The target was probable N-acetyltransferase 14 from saccharomyceta, or possibly one domain of it: MAASSTSPITTRKARLDDATHVTHLGAHVFTVTYGHSLAAEELQAYLDEAYSVEAFTKDIVDPNKDLILAVNSEGIIVGFALLTRGSSEPCIAHLERYVELQRLYVSTAYQGYGVGKILAKQLEAMAREQGFKYMWLGVWEENHKAQKVYEKLCYELVGDRDFVVGGVVQTGLIMLKEL

The starting design was a 94-residue minibinder: MKKRYVIRFESFEELREAVERLDEELRRYFLEFLELIAPYVPKDAIEVTLVYDEAEEFLTVSVETEEDVYWFYVDAESEFGLALIEQLRRILGR

This is the structural model for those sequences.
């Protein structure tokens, strides 16, 4: 049991004036993760729709969502995560009091520094305080790195779903954790 | 059954003062953590909360201002985290 000397990562709720920075971070991480699987035109069309300042502004003000940021010691946003109430999938619909970890994005420069763990655990803490018993998420079946991260955080595979990115049907794995 | 433990403080300084009264090993570790995060703690904080999640072995210091909440994190193994909670509660009379 030793003290860590790493620079602290802080989290806080997003504000409206964070929307542009969150958008740029999200678009960059999405591009690095999925960009090779899409033609340039299809990638840009998807980013314009799903990773816009307007889209994140709507998430920030949505009463059914909590968007939190991870911030480094220099005040730079290095990750974000989105907690979403009211969403469902057939494979979890039989449960009571469940909530979605809808987004978890970490700057590529900060991957491997525990930022994703911090964001996920913070959303889980918020979910517990809000009275939820389960958290679920979807993860791209080809995103093996993210799958391993969620497995280490004790999420278990319980099903799958189809989703569409740039006109292409993809498979998302549904993972579940009892909080 | 593993639990989540919550201790509230009126200020970051109250938390620091309580940590200074811990047994030596706990004091060294947590005071080092508090000194690391202190430059980033808002000066206008109105509430500070320490949360220990035994199942995740994870300690959070939550700092609330009138408009925002800031969270700071450190890992703490169960034996160590539980000892922290027990001693802080004794020190605070809670």
């Amino acid at each position: 049991m030793a003290a860590s000397s790493t620079s602290p990562i802080t989290t806080r709720k997003a504000r409206l004036d964070d929307a542009t920075h969150v958008t740029h971070l999200g678009a960059h991480v999405f591009t690095v993760t999925y960009g090779h699987s899409l033609a340039a035109e299809e990638l840009q069309a998807y980013l314009d729709e799903a990773y816009s300042v307007e889209a994140f502004t709507k998430d920030i003000v949505d009463p059914n969502k909590d968007l939190i940021l991870a911030v480094n010691s220099e005040g730079i946003i290095v990750g974000f995560a989105l907690l979403t109430r009211g969403s469902s999938e057939p494979c979890i619909a039989h449960l009571e009091r469940y909530v979605e970890l809808q987004r978890l994005y970490v700057s590529t420069a900060y991957q491997g520094y525990g930022v994703g763990k911090i964001l996920a655990k913070q959303l889980e803490a918020m979910a517990r305080e809000q009275g939820f018993k389960y958290m679920w998420l979807g993860v791209w079946e080809e995103n093996h790195k993210a799958q391993k991260v969620y497995e280490k955080l004790c999420y278990e595979l319980v099903g799958d779903r189809d989703f569409v990115v740039g006109g292409v049907v993809q498979t998302g794995l549904i993972m579940l954790k009892e909080l | 059954m593993k639990k989540r433990y919550v201790i509230r403080f009126e200020s970051f300084e109250e938390l620091r003062e309580a940590v200074e009264r811990l047994d030596e090993e706990l004091r060294r570790y947590f005071l080092e953590f508090l000194e690391l995060i202190a430059p980033y703690v808002p000066k206008d904080a109105i509430e500070v909360t320490l949360v220990y999640d035994e199942a995740e072995e994870f300690l959070t210091v939550s700092v609330e201002t009138e408009e925002d909440v800031y969270w700071f994190y450190v890992d703490a193994e169960s034996e160590f985290g539980l000892a922290l909670i027990e001693q802080l509660r004794r020190i605070l009379g809670r």

The site combined a target strand, T10 to K13, and its flanking loops with a helical face running from K117 to E129. In the starting model, the binder's fourth strand lay along the target strand, its second helix rested against target P8, and its residues 53 to 58 reached toward the charge-rich target helix. All structures and binding effects described here were computed, not measured.

The first variant, W71Y, was predicted to diminish binding relative to the starting design, the initial incumbent. Binder W71, on the fourth strand, had formed a backbone hydrogen bond with target T11 and nestled against T11, R12 and Q122. With tyrosine the model found no reliable placement for the binder, suggesting that the larger indole ring helped to seat it.

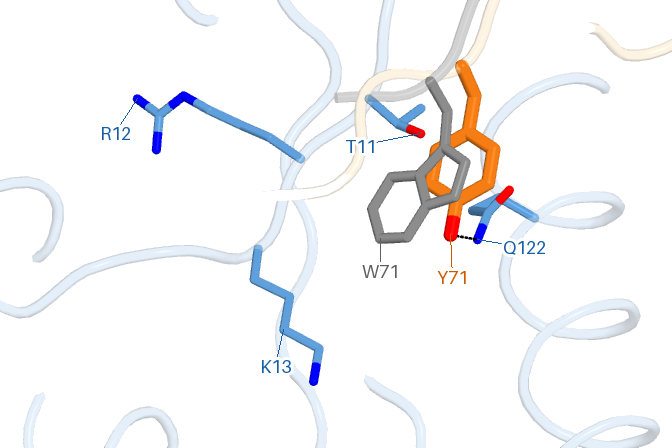
W71Y is shown with the old side chain in gray, the new one in orange, and target T11, R12, K13 and Q122 in blue. These views use one predicted model apiece and draw its polar contacts as dashes; only those that persist from model to model count as bonds in the text.

D75W, farther along the same strand, was also expected to hurt. Binder D75 had formed a salt bridge with target K117, whereas the variant could not be docked with confidence. Either the lost charge or the added bulk could have been responsible.

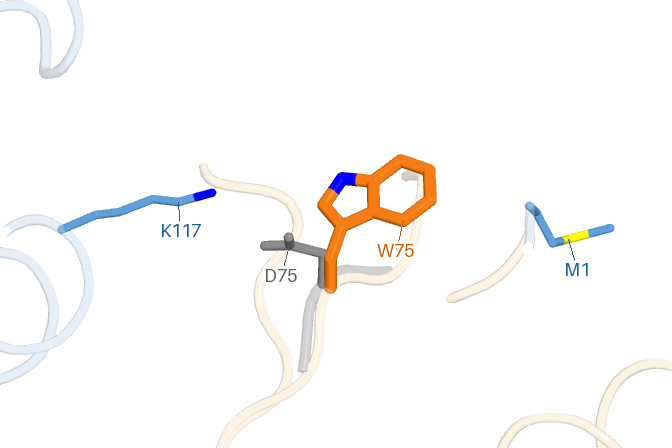
The D75W variant is laid onto the earlier design's pose, with target M1 and K117.

With Y73R, predicted binding was again reduced. Binder Y73, also on the fourth strand, had hydrogen-bonded to target T11 and Q122 and leaned on I118. The variant's pose was uncertain, although a positive charge would plausibly be unwelcome near target K117 and K121.

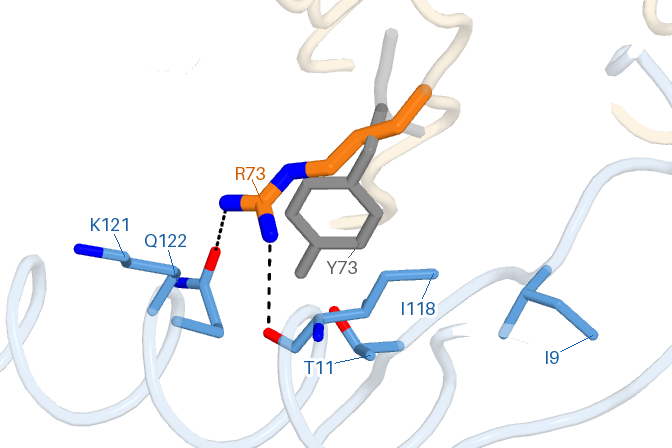
Y73R appears among target I9, T11, I118, K121 and Q122.

The neighboring mutation F72I left predicted binding essentially unchanged. Isoleucine preserved the phenylalanine's contact with target T10 and also reached P8. Elsewhere, backbone hydrogen bonds formed to target I9 and S4, while salt bridges from binder D53 to target R128 and from binder E56 to target K177 disappeared. Gains and losses may have cancelled, and the starting design remained the incumbent.

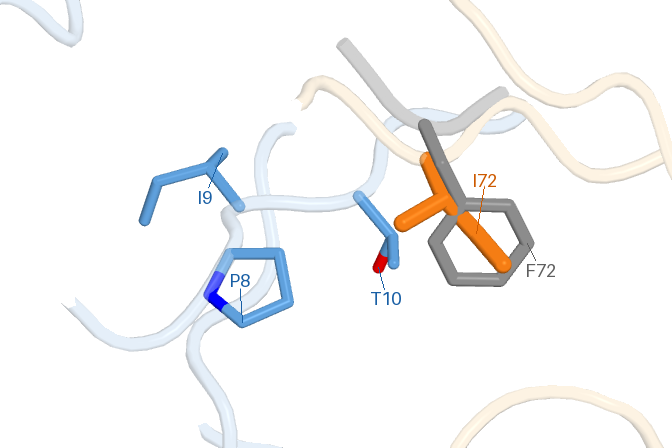
F72I is drawn beside target P8, I9 and T10.

E56I, in the loop between the binder's second and third strands, was predicted to boost binding greatly. Glutamate had made salt bridges with target K121, R128 and K177, but it also sat near the like charge of E124. Isoleucine kept the backbone hydrogen bond to target K121 and settled against E124 and A125. Binder D53, E57 and F58 gained contacts with the target helix, although binder Y73 lost its hydrogen bonds. Exposed salt bridges often contribute little because water competes for the charges, and this patch apparently preferred a compact nonpolar group. The variant became the incumbent.

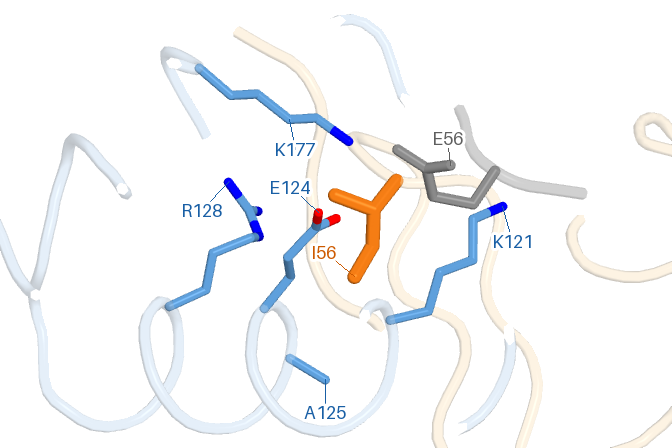
E56I is shown with target K121, E124, A125, R128 and K177.

Predicted binding improved further with D68N, on the fourth strand. Aspartate had paired with target R15; asparagine instead lay against target K13 and hydrogen-bonded to its backbone. Binder V69 gained a backbone hydrogen bond with the same lysine, and binder W71 reached target I68. An amide can donate a hydrogen bond where a carboxylate cannot, which may have helped extend the pairing of the strands. D68N was carried forward with E56I.

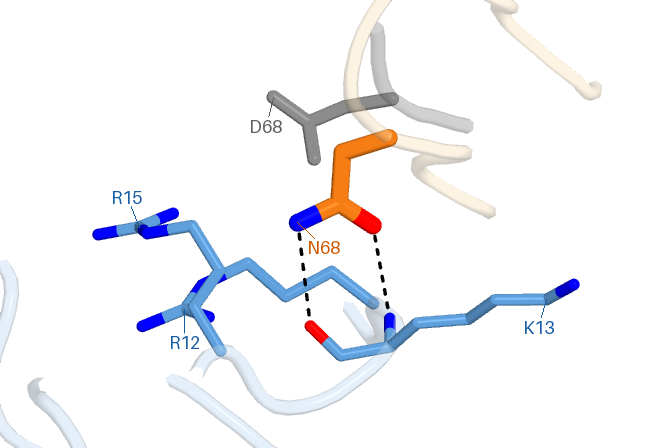
D68N appears alongside target R12, K13 and R15.

I56W was predicted to destabilize the complex severely. Tryptophan retained the backbone bond to target K121 and touched K121 and E124, but lacked isoleucine's contact with A125. The contacts that binder D53, E57 and F58 had gained with isoleucine vanished, even as binder Y73 recovered its bond to target T11. Hydrophobicity alone thus seemed insufficient: the side chain probably had to be small enough to let the loop lie close to the helix.

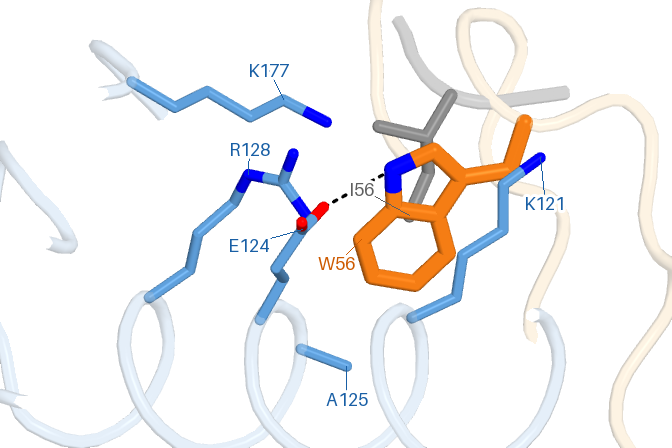
I56W is shown with the old binder laid onto the new pose, near target K121, E124, A125, R128 and K177.

The double variant R4I/Y73S was far less likely to bind than the incumbent, by the model. Binder R4, on the first strand, had formed a salt bridge with target E129, whereas isoleucine touched target R128 instead. Serine at binder position 73 gave up tyrosine's contact with target I118 and only grazed Q122. Contacts around binder residues 56 to 58 also changed. This variant alone could not apportion the effect between its mutations.

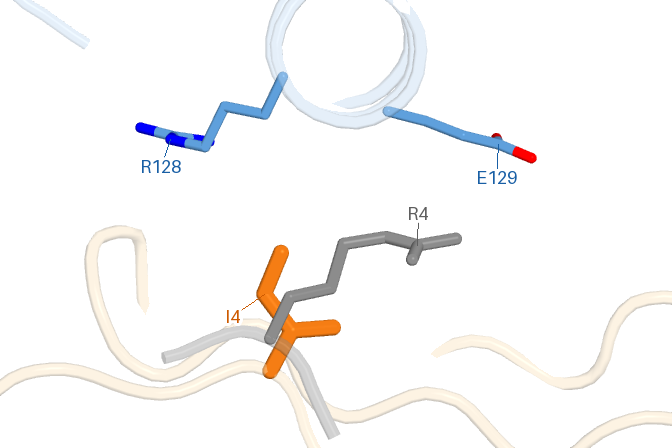
The R4I mutation is drawn with target R128 and E129.

T49R/Y73S was predicted to stabilize the complex, and both mutations joined the incumbent. Binder T49, on the second strand, had made no lasting contact, but the longer, positive arginine reached target E129 to form a salt bridge. Binder S73 again only brushed target Q122, while binder D75 gained salt bridges with target K117 and K121. Since both double variants contained Y73S, their contrast suggested that arginines facing target E129 were valuable. Whether the serine itself was useful or merely tolerated remained unresolved.

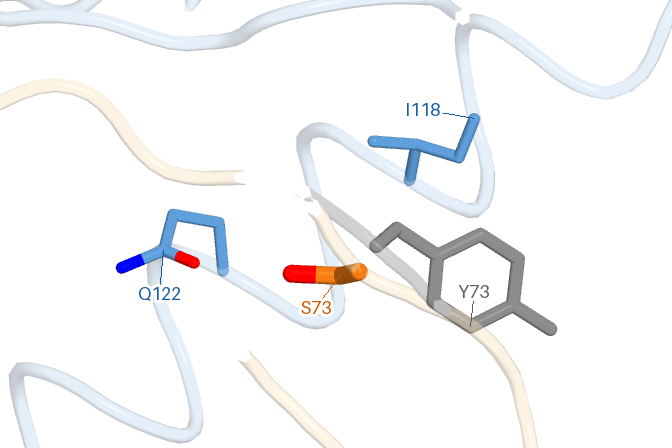
The Y73S mutation is shown beside target I118 and Q122.

E57K, on the third strand, made no appreciable difference to predicted binding and was not retained. Glutamate and lysine alike had only glancing contact with target K121, although binder I56 lost its packing against that residue. Position 57 seemed too peripheral for its charge to matter much.

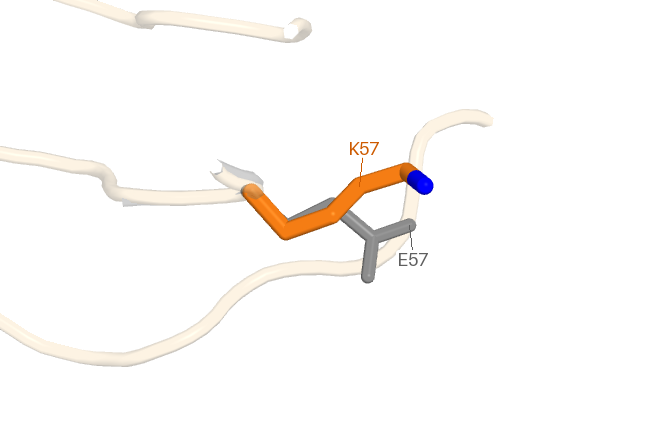
E57K is shown with no target residue near enough to be drawn.

W71F was expected to hurt binding. In the incumbent, binder W71 spanned both parts of the site, touching target T11, R12, K13 and I68 in the strands and Q122 and M126 in the helix. Phenylalanine preserved the backbone hydrogen bond but reached only target T11 and Q122, and binder Y70 lost contact with target T10. As with tyrosine earlier, a single ring appeared too small for this surface.

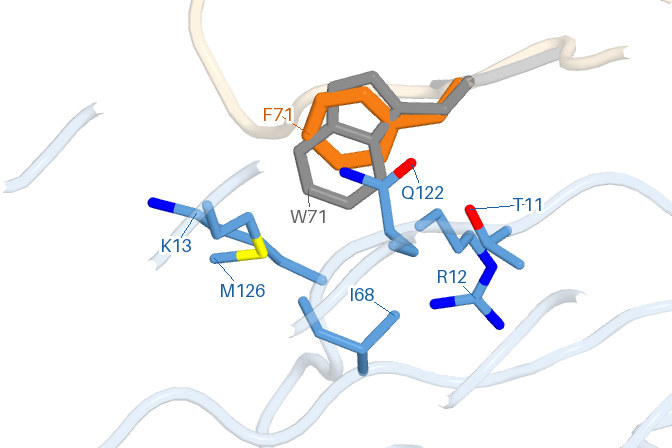
W71F appears among target T11, R12, K13, I68, Q122 and M126.

With R4H/N68F, predicted binding was sharply reduced. Neither new side chain kept a consistent hold on the target, so binder R4's salt bridge to target E129 and binder N68's hydrogen bond to target K13 were both lost. Binder R49 also parted from target E129, and binder K2 lost its backbone hydrogen bond to target R128. With two regions disturbed together, neither mutation could be singled out.

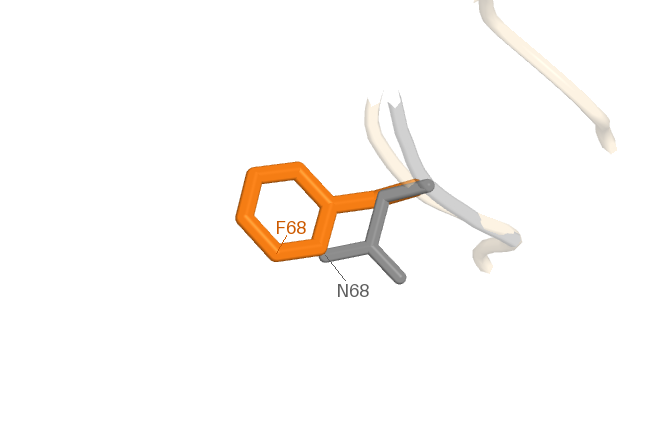
The N68F mutation is shown with the old binder laid onto the new pose and no target residue close enough to draw.

The single mutation N68Y was predicted to diminish binding. Tyrosine lay against target R15 and hydrogen-bonded to it, but surrendered asparagine's bond to the K13 backbone. Binder W71 no longer touched target I68, and binder R49 lost its salt bridge to target E129. Like the original aspartate, tyrosine engaged target R15, which seemed a poorer partner than the strand backbone.

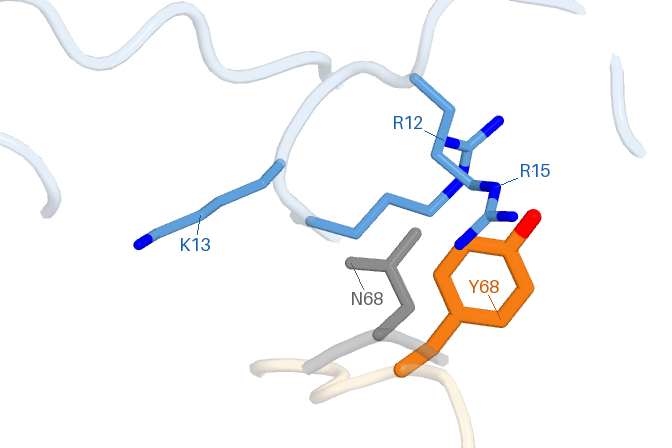
N68Y is drawn next to target R12, K13 and R15.

By the model, R4M/W71R was much less likely to bind. Methionine at binder position 4 made no persistent contact in place of the salt bridge to target E129. Binder R71 paired with that glutamate instead, abandoning tryptophan's broad packing and its backbone bond to target T11. The binder shifted on the target, and its K2, R49 and D53 lost contacts with target R128 or E129. Both mutations removed apparently useful interactions, but their shares could not be separated.

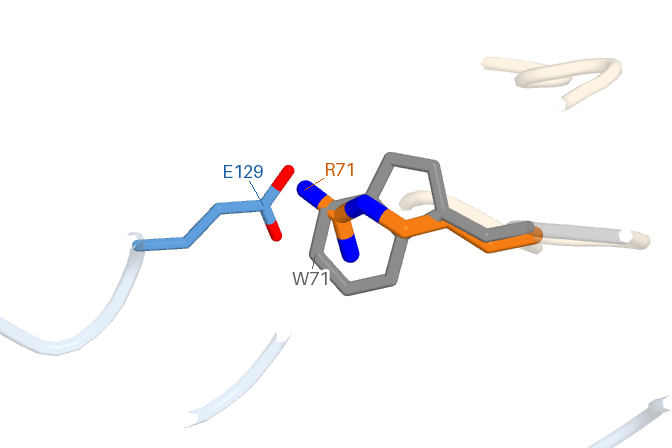
The W71R mutation is shown with target E129, with the old binder laid onto the new pose.

Predicted binding was about the same after M1D, and the incumbent stood. Neither methionine nor aspartate at the binder's amino terminus engaged the target steadily, consistent with a position outside the interface. Binder I56 lost its packing against target K121, without evident consequence.

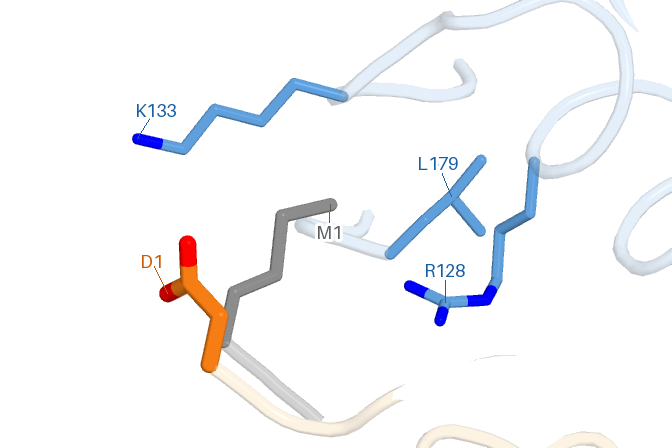
M1D appears with target R128, K133 and L179.

The best design overall carried T49R/E56I/D68N/Y73S. Its interface was modelled with confidence, and its predicted binding was greatly improved over that of the starting design.

Its sequence was: MKKRYVIRFESFEELREAVERLDEELRRYFLEFLELIAPYVPKDAIEVRLVYDEAIEFLTVSVETEENVYWFSVDAESEFGLALIEQLRRILGR

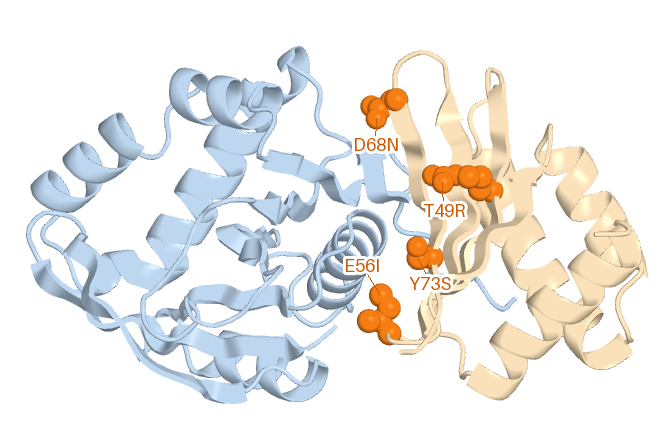
The whole final complex is shown with the target in pale blue, the binder in pale orange, and the side chains that differ from the start as orange spheres.

Taken together, the predictions favored a binder that paired a strand with target T11 to K13 while also covering the nearby helix. Tryptophan at binder position 71 linked these surfaces, asparagine at 68 bonded to the target backbone, and a compact nonpolar isoleucine at 56 fitted against target K121, E124 and A125. Complementary charges surrounded them, with binder R4 and R49 facing target E129 and binder D75 facing target K117 and K121. Binder positions 1, 57 and 72 tolerated the substitutions tried, and serine was acceptable at 73 alongside R49.

The predictions disfavored smaller rings at binder position 71, glutamate or tryptophan at 56, aspartate or tyrosine at 68, arginine at 73 and tryptophan at 75. Every variant that replaced binder R4 also fared much worse, although each carried a second mutation. Charge pairing alone was an unreliable guide, since at binder positions 56 and 68 the model preferred close packing or a backbone hydrogen bond to the salt bridges they replaced.